Design review of a minibinder against a glyoxalase-like domain-containing protein

The target was a glyoxalase-like domain-containing protein.

Target sequence: MRRSTLDHLVIVSPSLRLGARFVESQLGVQMQPGGQHTRMSTHNLLLRLGESFYLEVIAPDSMAPSSTRPRWFALDKLSAQTSPFLAHWVARTEHLDNADEGLRKVFGEIEPMSRGALSWKISIQPDGQLPFEGALPSLIDWGESEHPAQRLDDSGCKLQRLEISYPDPHLVERQLESIGFNGPVSVLRNERYALKAYITTPNGLSIL

Starting binder sequence: MTDEEAESLAEDLVEQAAANGDNKVRVRFPDSDDGDDIVIFFWDNPSDAELRALIRLLRQAEERAQ

In silico complex, binder last:
Amino acid sequence: MRRSTLDHLVIVSPSLRLGARFVESQLGVQMQPGGQHTRMSTHNLLLRLGESFYLEVIAPDSMAPSSTRPRWFALDKLSAQTSPFLAHWVARTEHLDNADEGLRKVFGEIEPMSRGALSWKISIQPDGQLPFEGALPSLIDWGESEHPAQRLDDSGCKLQRLEISYPDPHLVERQLESIGFNGPVSVLRNERYALKAYITTPNGLSIL
Amino acid sequence: MTDEEAESLAEDLVEQAAANGDNKVRVRFPDSDDGDDIVIFFWDNPSDAELRALIRLLRQAEERAQ
Repeated sequence: MRRSTLDHLVIVSPSLRLGARFVESQLGVQMQPGGQHTRMSTHNLLLRLGESFYLEVIAPDSMAPSSTRPRWFALDKLSAQTSPFLAHWVARTEHLDNADEGLRKVFGEIEPMSRGALSWKISIQPDGQLPFEGALPSLIDWGESEHPAQRLDDSGCKLQRLEISYPDPHLVERQLESIGFNGPVSVLRNERYALKAYITTPNGLSIL
Repeated sequence: MTDEEAESLAEDLVEQAAANGDNKVRVRFPDSDDGDDIVIFFWDNPSDAELRALIRLLRQAEERAQ
């Protein structure tokens, strides 16, 4: 039986500079450098949210060659005027290479990725879009790699709960059940998709 | 509902889910029709923080139904 849990949150941004400013303004802490995703022409910044949880700011890497495919996380839909926002989340699972056709149809094809010496498998929609606009997670399998949170400083931030708004919460529930999901997640009925992350910071509780 | 009623209901929901091997509950508004489950509340491990979050949701669900 497949099991999964919350792995990290994803803020999309036109640039790392704008995304870093947004996170620092909301959480009062600085992010750490991540690295480059050569296959997607993106790069990121990271912030620890727990022993095995983190926050990612991801942006197109203007210094990289153009991607040969749509960038993941719907990044190609951003304009220079788009404000950074919490757009998506990622669930951790094991043995993602064993994903059946039903799982791949919903969450995307399973592809190898790397960033520096770190490697993993992840589900990616062919067009770079997000399952259910981002209400469903991407699936990540770290394999033998050490989890990224282990190498991040503890800035005093801890994820308390992720809140997902979606027009049909039962559809989200059904898919989370299909991956055996456990984690601090609530799914709310709302006419529009949105995410809210409740994060304890050194300055108190913040909502991202 | 009262604070004590919300707490009792939250404890019952968690206990019942745990007895079934589940890690989620559905919170329904009292006045909603079928299919109006508004919040599906997942957790990793039951804890005081998760229980308080569920109590808060039950209180909010009653408020929205009024």

All structures and effects on binding were computed rather than measured, and reflect how a predictive model judged the interface.

Mutating the binder's Asp44 to Asn was likely an improvement. This loop residue had only grazed the target's Asn182, and as asparagine it made no steady contact. The binder shifted, however, gaining a hydrogen bond from its Phe41 backbone to target Arg161, while its Leu54 and Leu57 settled against target Arg161 and Gln160, respectively. Any benefit of removing the negative charge was therefore probably indirect. This variant became the incumbent, and Asn44 was carried forward.

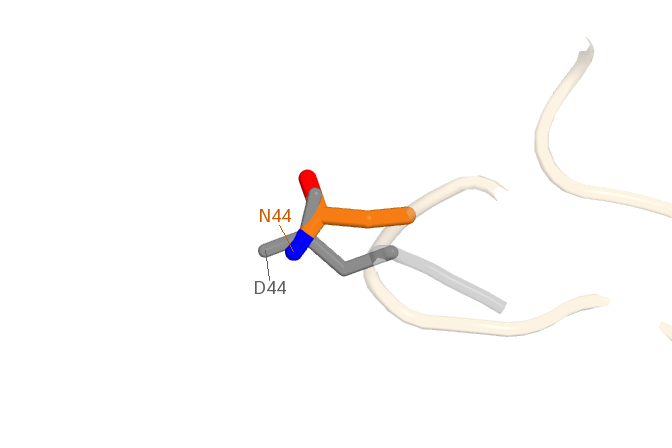
Asp44 to Asn, with the old binder laid onto the new pose, the old side chain gray and the new one orange; target residues, otherwise blue, are too distant to appear. The close-ups each come from a single predicted structure, whose polar contacts are dashed; the text goes by what most predictions agree on, which may be fewer bonds.

With Leu57 to Ile, the binder was predicted to bind the target less tightly than the incumbent. Leu57, in the binder's second helix, had rested against the target's Gln160, Tyr198 and Leu205. Isoleucine kept Gln160 and Tyr198 but lost Leu205, perhaps because branching nearer the backbone changed where its hydrophobic bulk could reach.

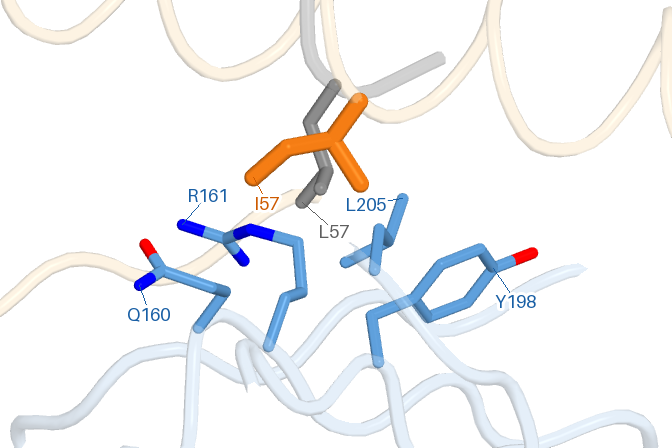
Leu57 to Ile, with target Gln160, Arg161, Tyr198 and Leu205.

The Phe42 to Arg variant was modelled as binding the target far worse. The binder's loop residue Phe42 had formed a backbone-to-backbone hydrogen bond with target Gly183, and with arginine the binder could not be placed reliably. Arginine has the same backbone groups, so the phenyl ring may have helped shape the loop.

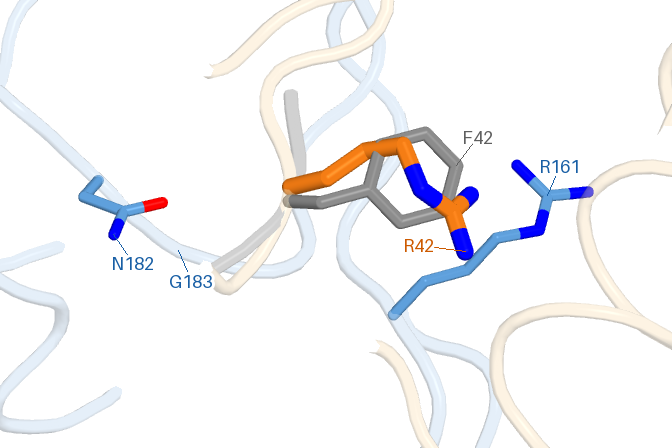
Phe42 to Arg, with target Arg161, Asn182 and Gly183.

As a result of Ile40 to Phe, predicted affinity fell sharply. Both residues, on the binder's second strand, only brushed target Arg161, Val185 and Ser186. Elsewhere the binder lost the contacts that had arrived with Asn44 and gained others with target Pro184, Val187 and Arg189. The larger ring may have disturbed how strand and helix sat together, though its own contacts did not explain the loss.

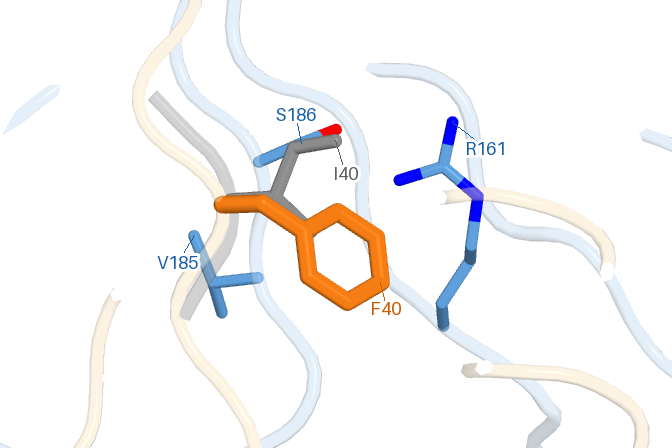
Ile40 to Phe, with target Arg161, Val185 and Ser186.

Phe42 to Leu was likely a major setback. The backbone bond to target Gly183 survived, but despite some new contacts, the binder's Trp43, Leu54 and Gln60 came away from target Thr5, Arg161 and Leu205, respectively. A hydrophobic side chain and an intact hydrogen bond were apparently not enough at this loop position.

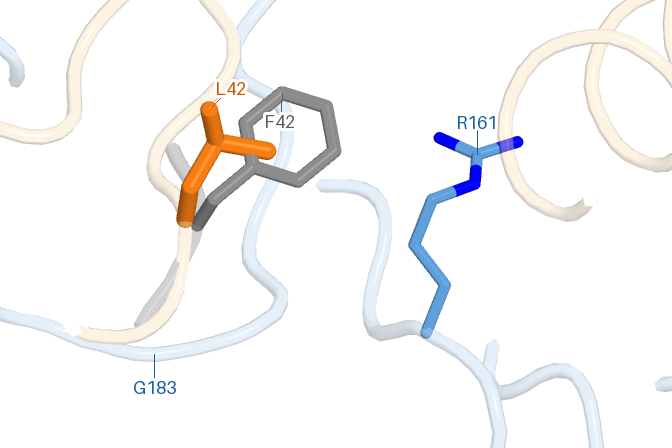
Phe42 to Leu, with target Arg161 and Gly183.

With Trp43 to Leu, the binder was expected to hold the target less tightly. The tryptophan in the binder's loop had lain across target Thr5, Phe53, Gly183 and Pro184, whereas leucine merely skimmed Asn182 and Gly183. The pose shifted, and binder Phe41 and Leu54 lost their contacts with target Arg161. Leucine was probably unable to cover a patch suited to a broad, flat indole.

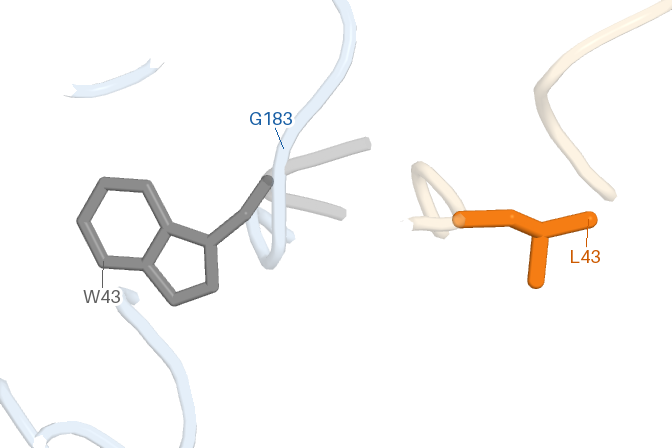
Trp43 to Leu, with target Gly183 and the old binder laid onto the new pose.

The Lys24 to Tyr variant was predicted to bind much worse. Lys24, on the binder's first strand, had formed salt bridges with Glu173 and Glu177 on a target helix. Neutral tyrosine could not replace that charge pairing, which plausibly explained why no dependable binding pose emerged.

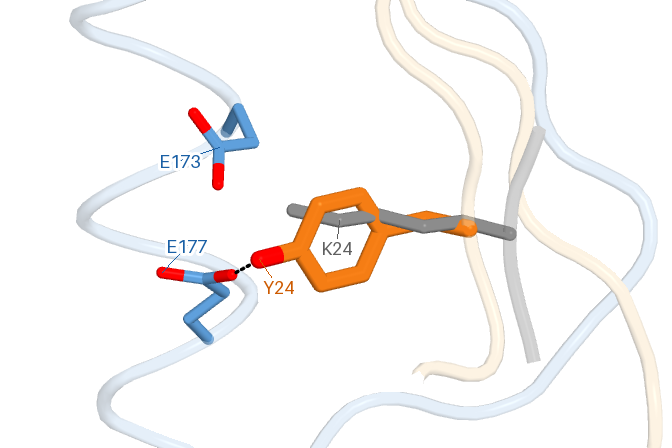
Lys24 to Tyr, with target Glu173 and Glu177.

As a result of Trp43 to Tyr, computed affinity decreased greatly. Tyrosine gave up the tryptophan's packing and instead made a backbone-to-backbone hydrogen bond with target Gly183. The binder moved, picking up other contacts but losing those between its Ile38 and target Leu188 and between its Val39 and target Glu173 and Val187. A smaller, more polar aromatic ring seemed no substitute for the indole.

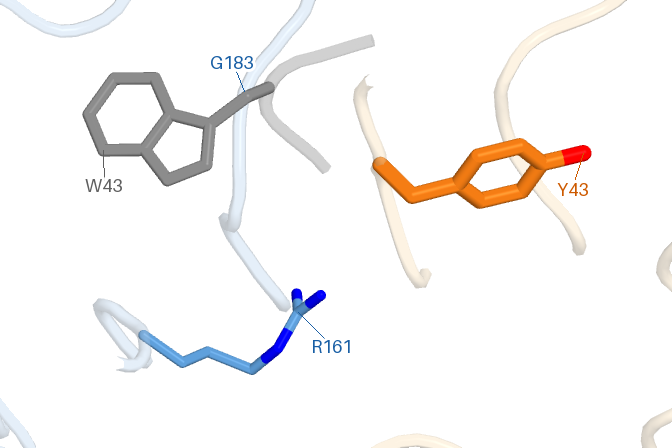
Trp43 to Tyr, with target Arg161 and Gly183 and the old binder laid onto the new pose.

Arg26 to Pro was likely a severe setback. Arg26, on the binder's first strand, had made a salt bridge with target Glu173, and the proline variant had no convincing placement. Besides removing the charge, proline restricts the backbone and lacks an amide hydrogen, so it may also have damaged the strand.

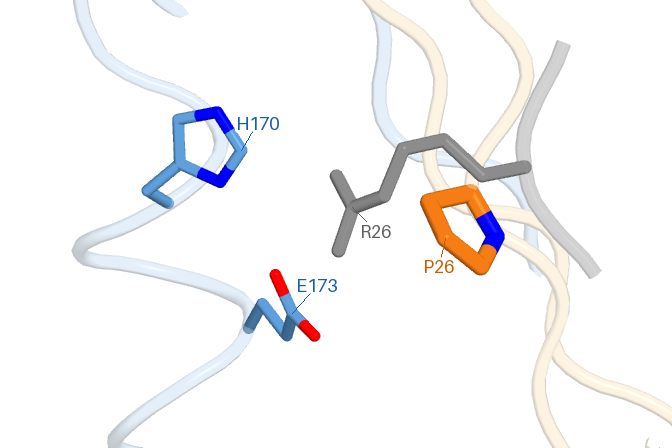
Arg26 to Pro, with target His170 and Glu173.

With Leu57 to Trp, the binder appeared in the prediction to bind about as tightly. Tryptophan kept target Tyr198 but not Gln160 or Leu205. Binder Asp33 gained a salt bridge with target Arg189, while binder Phe41, Leu54 and Gln60 each lost some packing. The changes may have offset one another, and the incumbent kept Leu57.

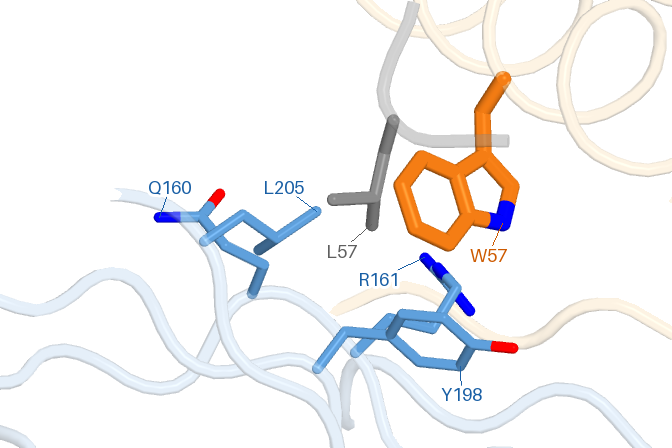
Leu57 to Trp, with target Gln160, Arg161, Tyr198 and Leu205.

The Arg26 to Leu variant was computed to bind the target worse. The salt bridge with target Glu173 gave way to a glancing touch. In the shifted pose, binder Lys24 leaned on target Glu173 and Glu177, but binder Leu54 and Leu57 lost packing. Leucine suits a strand, so this milder loss suggested that the charge mattered in itself and that proline had added a structural cost.

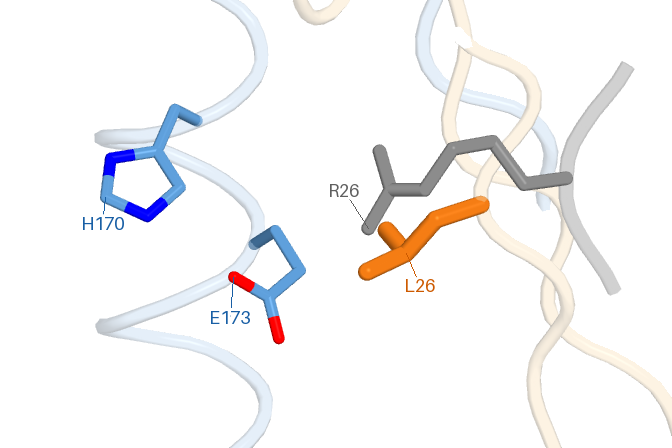
Arg26 to Leu, with target His170 and Glu173 and the old binder laid onto the new pose.

As a result of Phe42 to Ser, modelled affinity dropped steeply. Serine lost the backbone bond to target Gly183 and scarcely reached that residue or Asn182. The binder shifted, its Asp37 gaining contacts with target Leu188 and Arg189 while its Ile38 and Val39 lost theirs. A small polar residue may have left the loop too loose to align the adjoining strand.

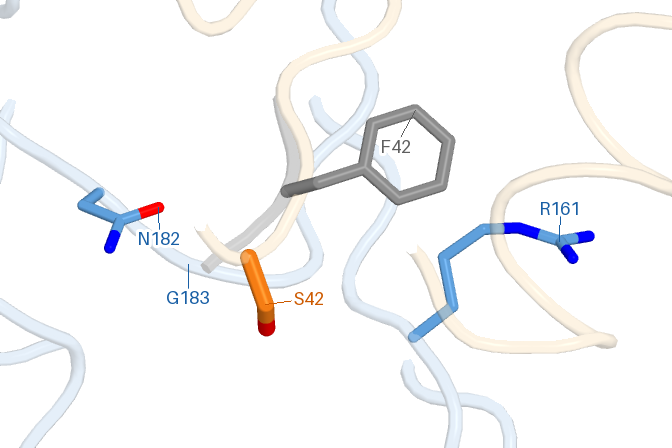
Phe42 to Ser, with target Arg161, Asn182 and Gly183.

Ile40 to Arg was likely a large step backward. Although the isoleucine had hardly touched the target, arginine left the binder without a trustworthy pose. Together with the phenylalanine result, this hinted that a compact, branched hydrophobe was needed to support the binder's own second strand.

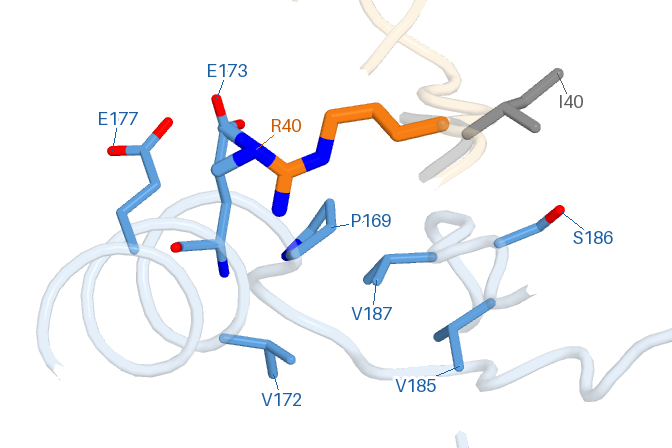
Ile40 to Arg, with target residues including Glu173, Glu177, Val185 and Ser186.

With Phe42 to Tyr, the binder was predicted to bind less tightly. In place of the bond to target Gly183, Tyr42 made backbone hydrogen bonds to target Arg161 and Val185 and nestled against Leu176, Phe181 and Val185. In the incumbent those contacts belonged to binder Phe41, so the strand seemed to have slipped by one residue. Binder Ile38, Leu54 and Leu57 lost packing, a reminder that richer contacts at a mutated site can come at a cost elsewhere.

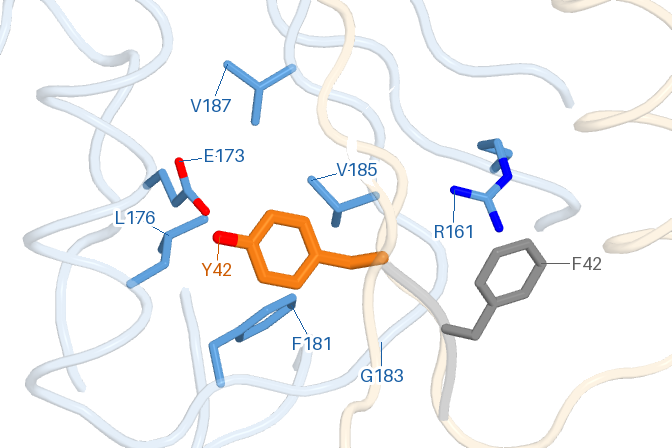
Phe42 to Tyr, with target residues including Arg161, Leu176, Phe181, Gly183 and Val185.

The Phe41 to Ala variant was expected to bind far worse. Phe41, on the binder's second strand, had pressed against target Glu173, Leu176, Phe181 and Val185, with its backbone hydrogen-bonded to Arg161 and Val185. With alanine, no reliable complex was predicted. Filling this largely hydrophobic site with a ring probably anchored the strand pairing.

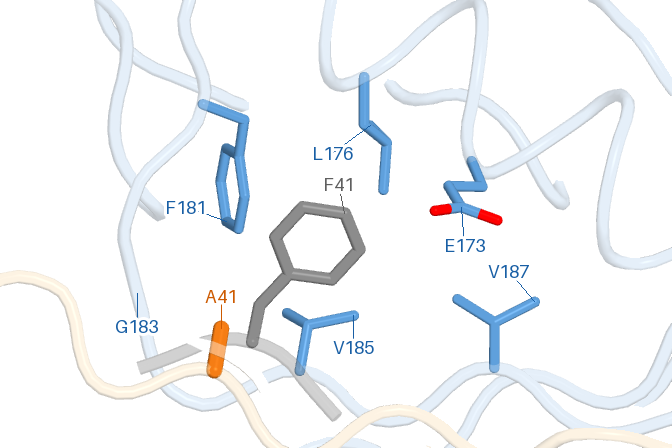
Phe41 to Ala, laid onto the earlier design's pose, with target residues including Glu173, Leu176, Phe181 and Val185.

As a result of Gln60 to Phe, predicted affinity increased. Gln60, in the binder's second helix, had packed only against target Leu205, while phenylalanine also reached Tyr198 and Ile207. A nonpolar ring presumably matched this aromatic and aliphatic surface better than an amide. Binder Leu57 traded target Gln160 and Leu205 for Arg161, and the backbone of binder Asp34 gained a hydrogen bond to target His170. This variant became the incumbent.

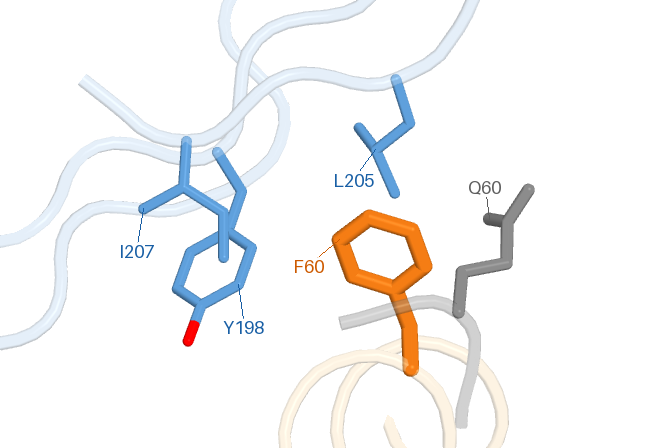
Gln60 to Phe, with target Tyr198, Leu205 and Ile207.

The best design overall combined Asp44 to Asn with Gln60 to Phe. It was predicted to bind far better than the starting binder, and its interface was modelled with confidence.

Final binder sequence: MTDEEAESLAEDLVEQAAANGDNKVRVRFPDSDDGDDIVIFFWNNPSDAELRALIRLLRFAEERAQ

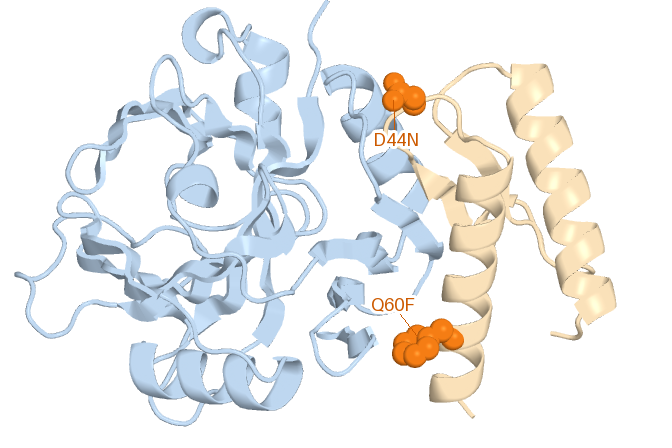
The final complex, with the target pale blue, the binder pale orange and the side chains changed from the start, Asn44 and Phe60, as orange spheres.

The predictions favored a binder whose backbone paired with the target's, through binder Val39, Phe41 and Phe42 against target Val187, Val185 and Gly183. On the binder they favored phenylalanine at 41 against target Leu176 and Phe181, tryptophan at 43 over target Thr5, Phe53 and Pro184, and positive charges at 24 and 26 facing the target helix bearing Glu173 and Glu177. The binder's second helix did best with phenylalanine at 60 on target Tyr198, Leu205 and Ile207, and with leucine at 57, where tryptophan was tolerated and isoleucine was worse. Neutral asparagine was preferred to aspartate at binder position 44.

The predictions disfavored shrinking the binder's rings at 41 and 43, removing either positive charge, or putting proline at 26. They also went against every replacement tried for binder Ile40 and Phe42, whose side chains did little at the interface directly but may have held their neighbors in position.